A nanobody against the ribosomal silencing factor RsfS

The site on RsfS, a protein from Bacillota, poses a problem of mixed chemistry. Aromatic and aliphatic side chains lie close to arginines and acidic residues, spread over helices, strands and loops. A binder has to cover nonpolar surface while accommodating the charged and hydrogen-bonding groups beside it.

The target sequence is: MLTPREIADTAVKTLDAKQAKDIKLLHTTDLTVLADYFIICTATSSTHVKTLTDEVDKALSELGEPPLRREGYRGGGWILLDFGCVIVHIFQQDMREFYNLEHLWSDAEEISLSALPGPTA

The starting binder, a nanobody of 119 residues, is: QVKLEESGGGLVQAGRSLRLSCAASEHNGNIAEMGWFRQAPGKERESVAVIEGFYGSTSYADSVKGRFTISRDNAKKTLYLQMNSLKPEDTAVYYCAAESPLIRGFDSWGQGTQVTVSS

Structure prediction before any mutation:
Amino acid sequence: MLTPREIADTAVKTLDAKQAKDIKLLHTTDLTVLADYFIICTATSSTHVKTLTDEVDKALSELGEPPLRREGYRGGGWILLDFGCVIVHIFQQDMREFYNLEHLWSDAEEISLSALPGPTA
Amino acid sequence: QVKLEESGGGLVQAGRSLRLSCAASEHNGNIAEMGWFRQAPGKERESVAVIEGFYGSTSYADSVKGRFTISRDNAKKTLYLQMNSLKPEDTAVYYCAAESPLIRGFDSWGQGTQVTVSS
């Protein structure tokens, strides 16, 4: 059983390996009971959104941590993967800008991607 | 935080129409979907109609397709439900709700407005 941080690290590593752009890892344990980590990234097309989703799902499922749910958005520009303690958002750029999730955390963002050891996006 | 307030409910004869409004206050454009839900006495709350924030795509419960229309005025920050050809089965408390994009769940709700359809 992976810790919340290990789940988040695996997701970020997978996204980076599959060419996700502008990956942001937010540590939210002290801000909300909804999750310990939120991950936000950009895909270059609706097909890329799907590929990133499938690869993260596959990587964590193979480690015994399949997502609790996947929530797609009509039109394919956004998918959410819910691992309970970690929420992964995979957007096309225009949809990421529209929803602006980073703004919601701008006053209380705890952890940036630079806090992760190893390769960064 | 989104605050939601419904209006437009009332008593109406079957076959007639009613339009519900939902004013949404003080939000920063971070709502994934908005929708109308209803709860009849002794029944569970059910989805009636939902509209997506980005594309404006709509979806409806089968029981209301062709009769109800959801719409949104972004300038007024108001959600509408046009209810045509009303039936006694449509009698319920109608709720406006907003879906948080953070976890994709409806977490903001109005207080509800009663719609009663007499036969």
């Amino acid at each position: 059983m992976l810790t919340p941080r290990e789940i988040a690290d695996t997701a970020v590593k997978t996204l980076d390996a599959k060419q996700a752009k502008d990956i942001k890892l937010l540590h939210t344990t002290d801000l909300t009971v909804l999750a310990d980590y939120f991950i936000i990234c950009t895909a270059t097309s609706s097909t890329h959104v799907k590929t990133l989703t499938d690869e993260v799902d596959k990587a964590l499922s193979e480690l015994g941590e399949p997502p609790l749910r996947r929530e797609g958005y009509r039109g394919g520009g956004w998918i959410l993967l819910d691992f309970g303690c970690v929420i992964v958002h995979i957007f096309q750029q225009d949809m990421r800008e529209f929803y602006n999730l980073e703004h919601l955390w701008s006053d209380a963002e705890e952890i940036s991607l630079s806090a992760l050891p190893g390769p960064t996006a | 935080q989104v605050k939601l307030e419904e209006s437009g409910g009332g008593l109406v004869q079957a076959g007639r129409s009613l339009r519900l409004s939902c004013a949404a206050s003080e939000h920063n454009g971070n709502i994934a979907e908005m929708g109308w839900f209803r709860q009849a006495p002794g029944k569970e709350r059910e989805s009636v109609a939902v509209i997506e924030g980005f594309y404006g795509s709509t979806s409806y419960a089968d029981s209301v397709k062709g009769r109800f229309t959801i719409s949104r005025d972004n300038a007024k920050k108001t959600l509408y439900l046009q209810m045509n050809s009303l039936k006694p089965e449509d009698t319920a408390v109608y709720y406006c709700a907003a879906e948080s994009p953070l976890i994709r769940g409806f977490d903001s709700w109005g207080q509800g407005t009663q719609v009663t359809v007499s036969s």

Residues are numbered sequentially along each chain, without an antibody numbering scheme. All structures and binding changes here come from computer prediction, and none is a laboratory measurement. Each candidate is made from, and compared with, the best design so far, called the incumbent.

Candidate 1. With E52Q in CDR2, predicted affinity falls sharply. The binder's E52 lies against target Y73 and R74, forming a salt bridge with R74 and a hydrogen bond to its backbone. The mutant cannot be placed reliably on the target. Glutamine keeps the size but removes the charge, so the charge probably matters. The starting design remains the incumbent.

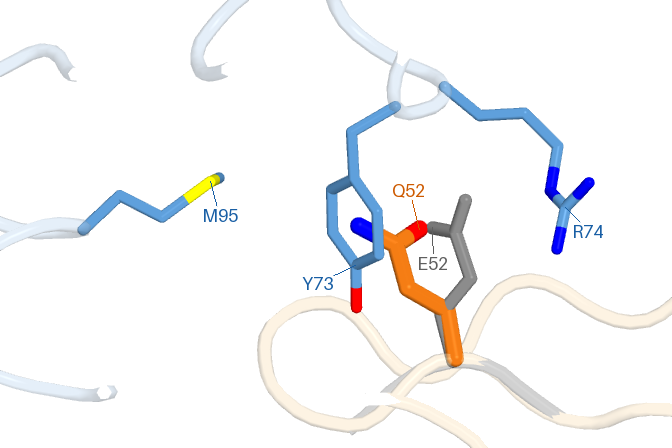
E52Q laid onto the incumbent's pose near target Y73, R74 and M95, with the old side chain gray, the new one orange and target residues blue. Throughout, dashed lines are the polar contacts of just the one model drawn; only those that persist from model to model count as bonds in the text.

Candidate 2. L102A in CDR3 leaves predicted affinity about the same. Alanine gives up the leucine's contacts with target L104 and W105 but keeps the backbone hydrogen bond to target H89. The main chain may therefore matter more here than the side chain. The incumbent stays.

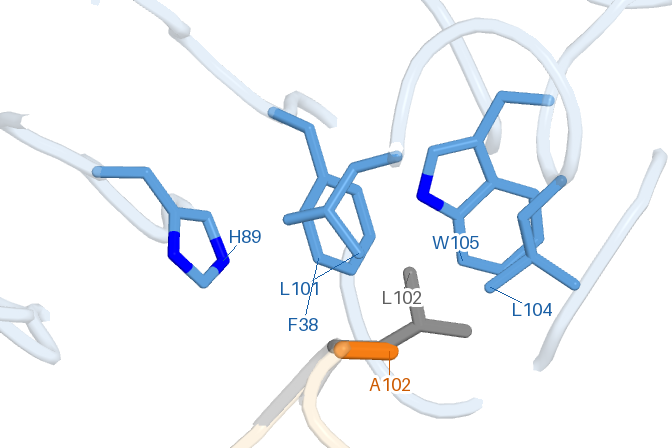
L102A with target F38, H89, L101, L104 and W105.

Candidate 3. F54W in CDR2 makes the modelled interaction much weaker. The binder's F54 nestles among target Y73, D94, M95, F98 and Y99, and its backbone hydrogen-bonds to both tyrosines. With tryptophan, no dependable binding arrangement emerges. The larger ring may not fit this space, and the mutation is dropped.

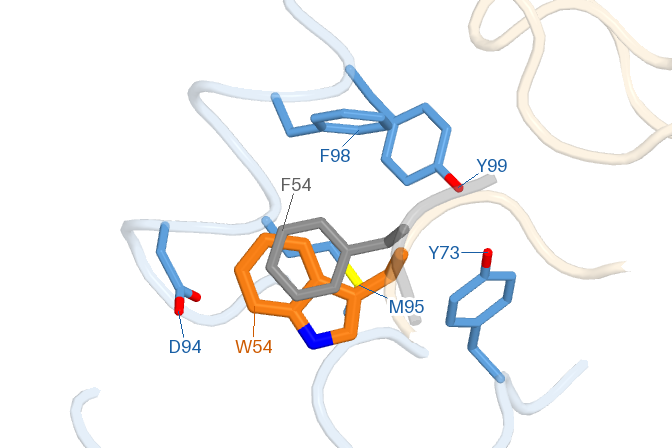
F54W laid onto the incumbent's pose among target Y73, D94, M95, F98 and Y99.

Candidate 4. R104L in CDR3 raises predicted affinity. Both side chains touch target E71, W78 and L80, and the arginine forms no salt bridge with E71. Leucine plausibly covers this largely nonpolar patch without the cost of burying a charge. Elsewhere, binder L102 reaches target L34, while binder E52 loses its hydrogen bond to the target's R74 backbone. This candidate becomes the incumbent.

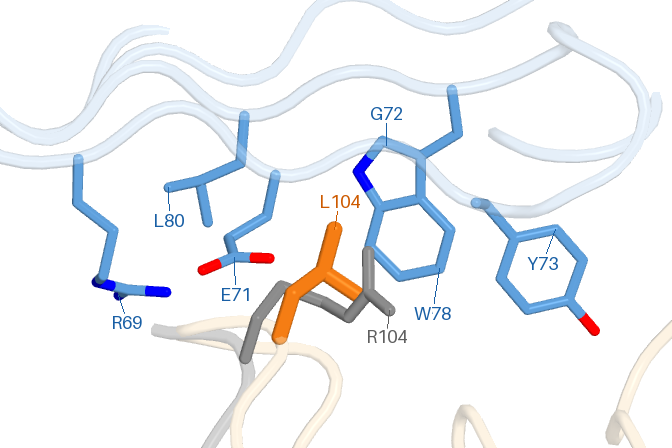
R104L with target R69, E71, Y73, W78 and L80.

Candidate 5. L104S is computed to be strongly unfavorable. The binder's leucine rests against target E71, W78 and L80, whereas the serine version has no trustworthy placement. A short polar side chain presumably cannot cover the surface that leucine, or the long hydrocarbon stem of arginine, can. Leucine is kept.

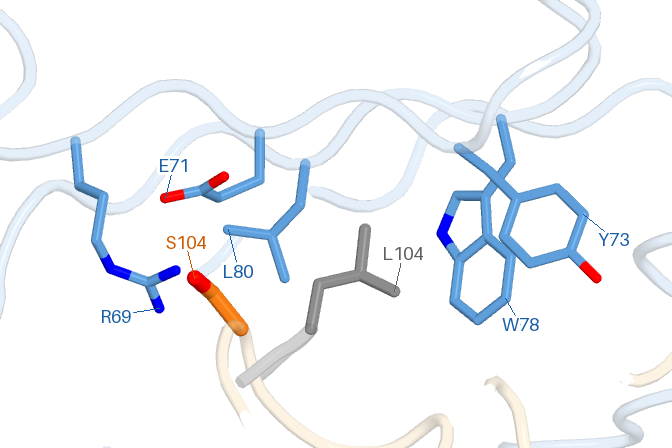
L104S laid onto the incumbent's pose near target E71, Y73, W78 and L80.

Candidate 6. Predicted affinity is essentially unchanged by S57G in CDR2. The serine only grazes target R74, and glycine makes no lasting contact, so there seems to be little to lose at this edge of the interface. Serine stays.

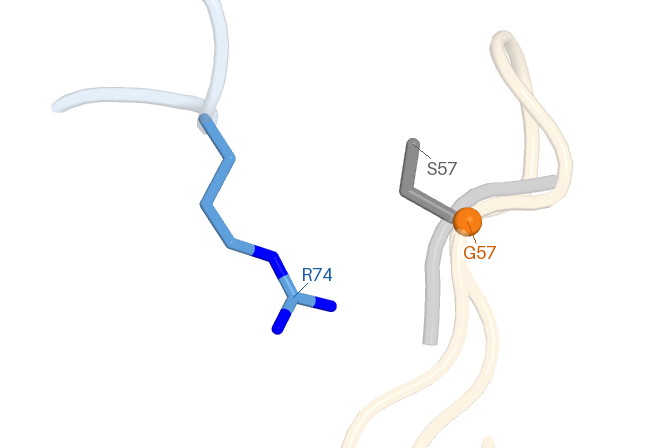
S57G beside target R74.

Candidate 7. With N28K in CDR1 and Y55K in CDR2, the modelled interaction gets stronger. Binder N28 only brushes target L104, and binder Y55 lies against target Y73 and M95, but neither lysine holds a steady contact. Binder E52 trades its contact and salt bridge with target R74 for a hydrogen bond to target Y73, and binder F54 no longer leans on target Y99. These shifts do not readily explain the gain, and neither mutation can be credited alone. Both are carried forward.

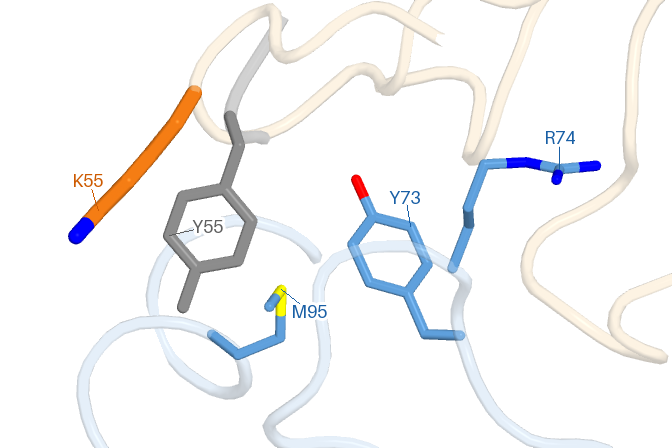
Y55K with target Y73, R74 and M95.

Candidate 8. Predicted affinity is much lower with P101Q in CDR3. The proline sits against target W78, Y99 and L101, while glutamine leaves them and touches target L34. The neighboring binder L102 shifts too, losing its backbone hydrogen bond to target H89. A polar amide seems ill suited to this hydrophobic cluster, and the loop rearranges. Proline is retained.

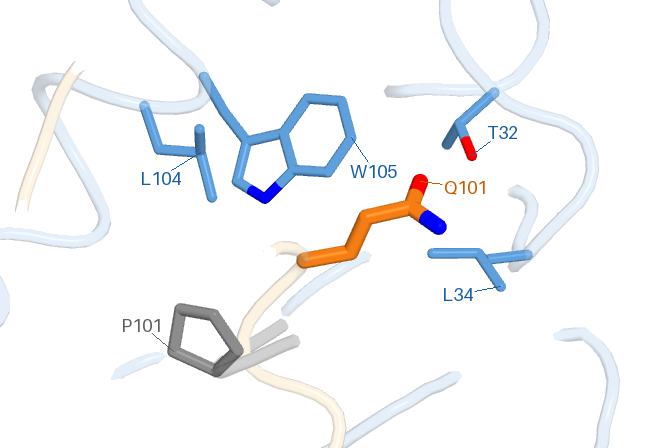
P101Q with the old binder laid onto the new pose, near target T32, L34, L104 and W105.

Candidate 9. G105R in CDR3 is computed to be favorable. Glycine has no steady contact, whereas arginine lies along target R69, and binder S59 now touches target R74. The new arginine brings two positive charges close together, so the benefit more likely comes from added contact surface or a less flexible loop. The mutation joins the incumbent.

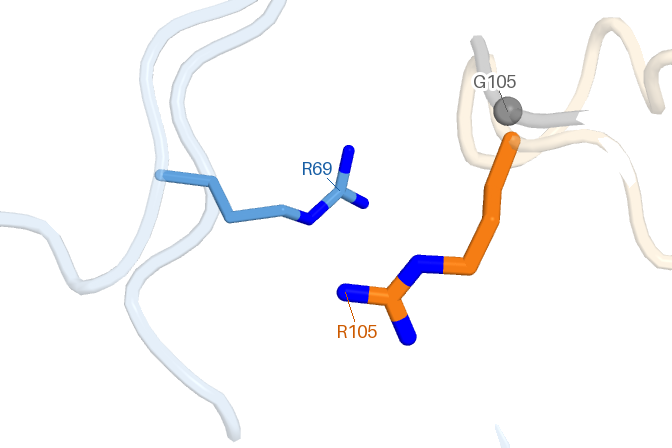
G105R beside target R69.

Candidate 10. Predicted affinity rises with F106Y in CDR3. Neither ring makes steady contact with the target, so any effect is probably indirect, perhaps through the seating of the loop. Binder L104 now reaches target Y73, and binder V50 replaces S59 against target R74. This candidate is the new incumbent.

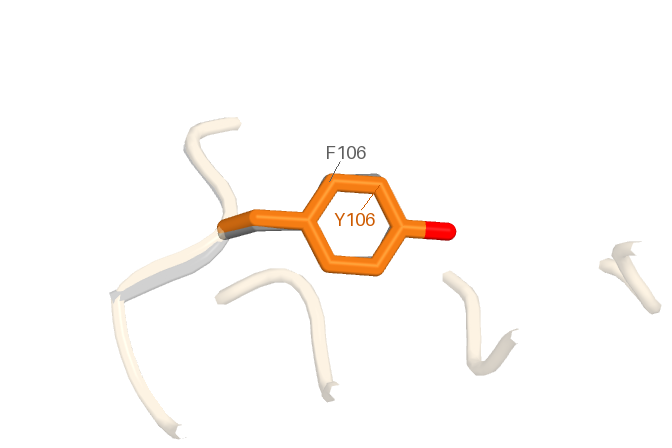
F106Y, with no target residue close enough to be drawn.

Candidate 11. F54G weakens the modelled interaction. Glycine preserves the backbone hydrogen bonds to target Y73 and Y99 but loses the ring's contacts with target Y73, D94, M95 and F98. Taken with the tryptophan result, this suggests a space that rewards filling but has a size limit. Phenylalanine stays.

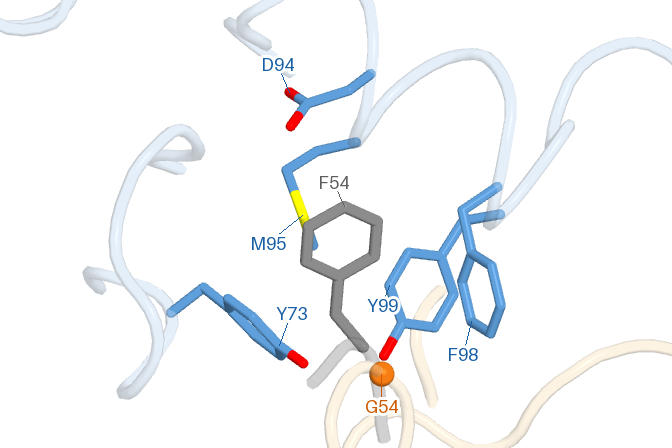
F54G among target Y73, D94, M95, F98 and Y99.

Candidate 12. P101I makes no appreciable difference to predicted affinity. Isoleucine keeps the contacts with target W78, Y99 and L101 and adds target L104, although binder N30 loses its hold on target F98 and Y99. Nonpolar character, more than proline's ring, appears to be what this position needs. The incumbent is unchanged.

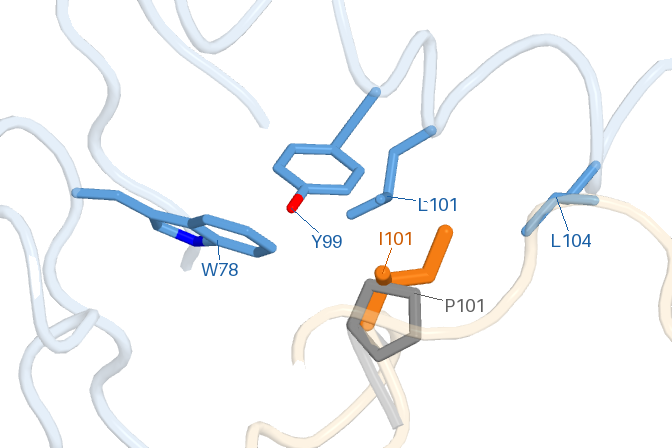
P101I with target W78, Y99, L101 and L104.

Candidate 13. With L104N, predicted affinity falls steeply. Asparagine still touches target E71, W78 and L80 but misses Y73, and the backbone hydrogen bonds from binder I31 and A32 to target Y99 and Y73 disappear. Asparagine is close to leucine in size, so its polarity is the likely problem. Touching the same residues need not mean suiting them, and leucine is retained.

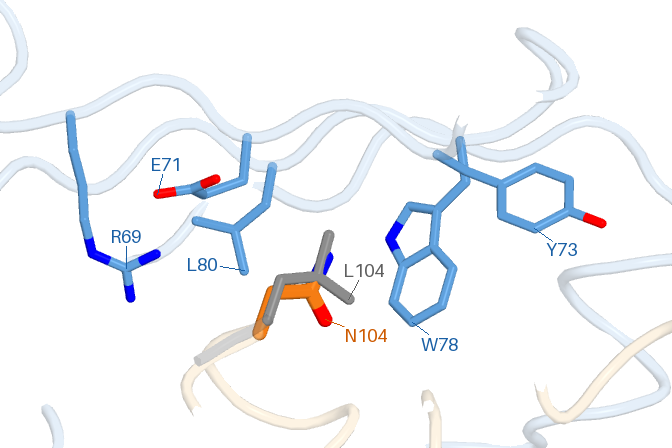
L104N with target E71, Y73, W78 and L80.

Candidate 14. V50W and G53F, both in CDR2, together lower predicted affinity. Tryptophan still touches target R74, and phenylalanine keeps the backbone hydrogen bond to target Y73. In CDR1, however, binder N30 loses its contacts with target F98, and binder I31 its hydrogen bond to target Y99. The added bulk may displace that loop, though either mutation could be responsible. Neither is kept.

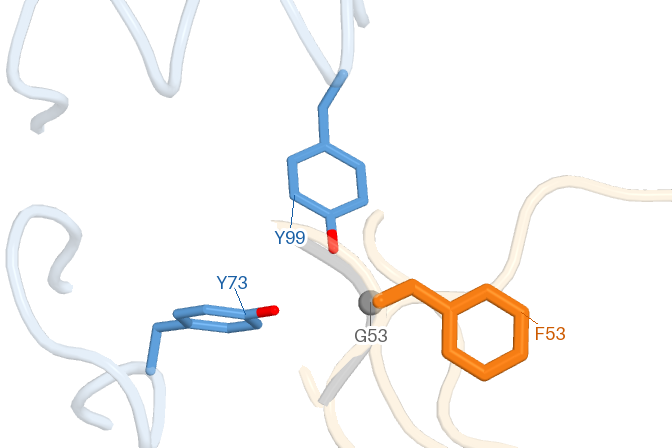
G53F beside target Y73 and Y99.

Candidate 15. The modelled interaction is about as strong with R105L as without it. Leucine also lies against target R69 and removes the pairing of like charges, while binder L104 loses contact with target Y73. This fits the idea that position 105 benefits from a substantial side chain, charged or not. Arginine stays.

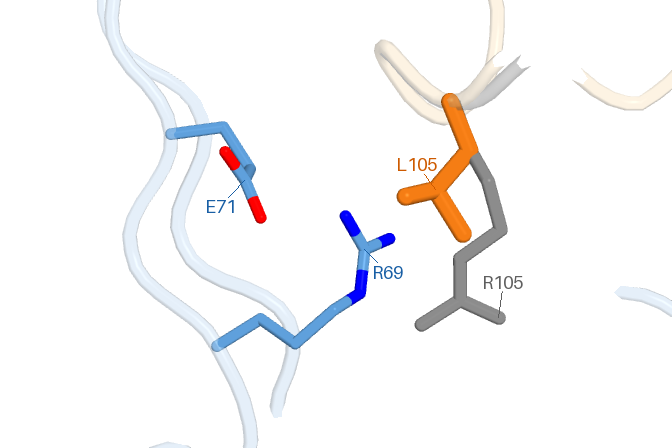
R105L beside target R69 and E71.

Candidate 16. P101S brings a large fall in predicted affinity. Serine holds none of the proline's contacts with target W78, Y99 and L101. Binder L102 moves onto target W78 and Y99, while binder E33 and V50 no longer rest against target R74. As with glutamine, a polar residue here seems to unsettle the wider interface. The mutation is discarded.

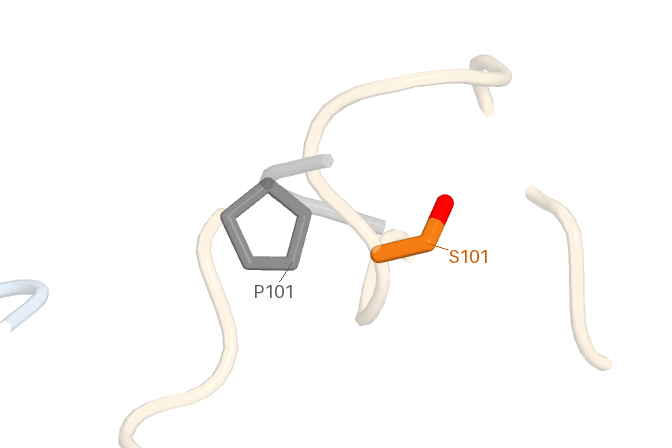
P101S with the old binder laid onto the new pose, and no target residue close enough to be drawn.

Candidate 17. E52K is computed to be highly unfavorable. Lysine still touches target Y73 but loses the glutamate's hydrogen bond to it, and binder E33 and V50 stop lying against target R74. Although E52 has no salt bridge in this incumbent, a positive charge so near R74 may be repelled. Together with the glutamine result, this points to a preference for an acid, and glutamate stays.

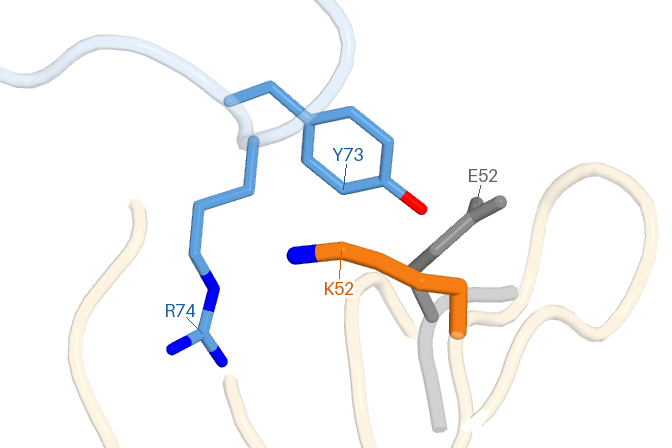
E52K with target Y73 and R74.

Candidate 18. Predicted affinity is lower with E33T in CDR1. The glutamate lies against target R74 and forms a salt bridge with it, whereas threonine only skims target Y73. The shorter, neutral side chain cannot replace that charge pair, which likely explains the loss. The incumbent stands.

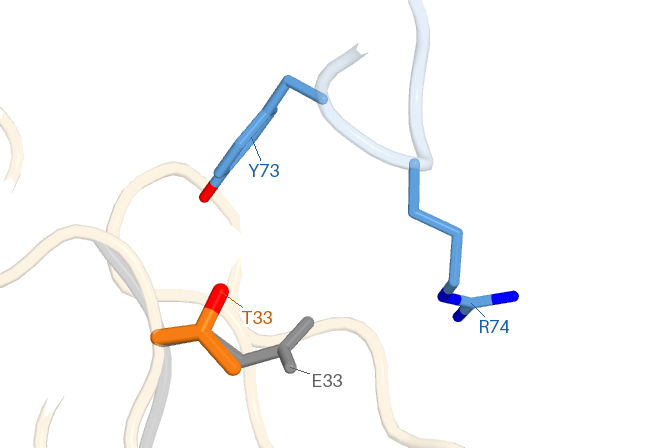
E33T with target Y73 and R74.

Candidate 19. With P101D, the modelled interaction gets far weaker. The proline's contacts with target W78, Y99 and L101 give way to a complex too uncertain to interpret. Burying a carboxylate among these side chains would be costly, in keeping with the other polar replacements here. Proline is kept.

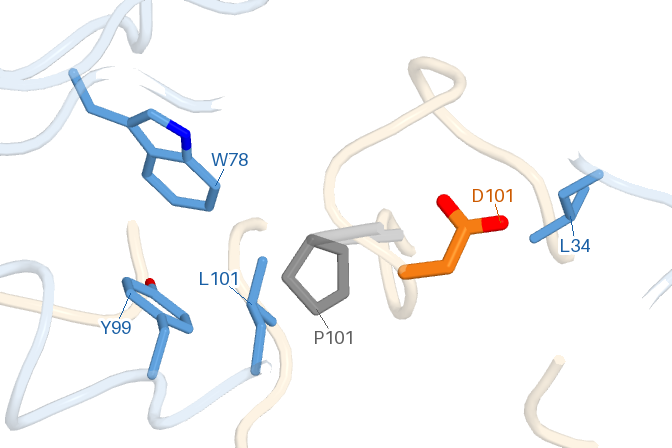
P101D laid onto the incumbent's pose near target L34, W78, Y99 and L101.

The best design overall is candidate 10, which carries N28K, Y55K, R104L, G105R and F106Y. Its predicted affinity is much higher than that of the starting design, and its interface is modelled with confidence.

Its sequence is: QVKLEESGGGLVQAGRSLRLSCAASEHKGNIAEMGWFRQAPGKERESVAVIEGFKGSTSYADSVKGRFTISRDNAKKTLYLQMNSLKPEDTAVYYCAAESPLILRYDSWGQGTQVTVSS

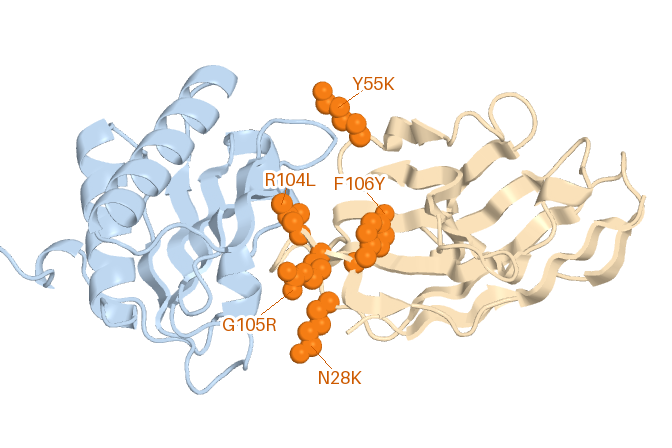
The whole final complex, with the target pale blue, the binder pale orange and the side chains that differ from the start as orange spheres.

For this target, the predictions favor nonpolar side chains at three central binder positions. Position 54 suits phenylalanine against target Y73, M95 and F98. Position 101 suits proline or isoleucine against target W78, Y99 and L101. Position 104 suits leucine against target Y73, W78 and L80.

They also favor glutamates at binder positions 33 and 52, the first paired with target R74 and the second hydrogen-bonded to target Y73. Backbone hydrogen bonds from all three CDRs, to target R69, Y73, H89 and Y99, complete the modelled interface. At its margins, arginine or leucine serves at binder position 105, tyrosine is preferred to phenylalanine at 106, and the lysines at 28 and 55 are supported only as a pair. Positions 57 and 102 tolerate smaller residues.

The predictions argue against polar or charged residues at binder position 101, small polar ones at 104, and tryptophan or glycine at 54. They also disfavor enlarging 50 and 53 together, and removing the negative charge at 33 or 52.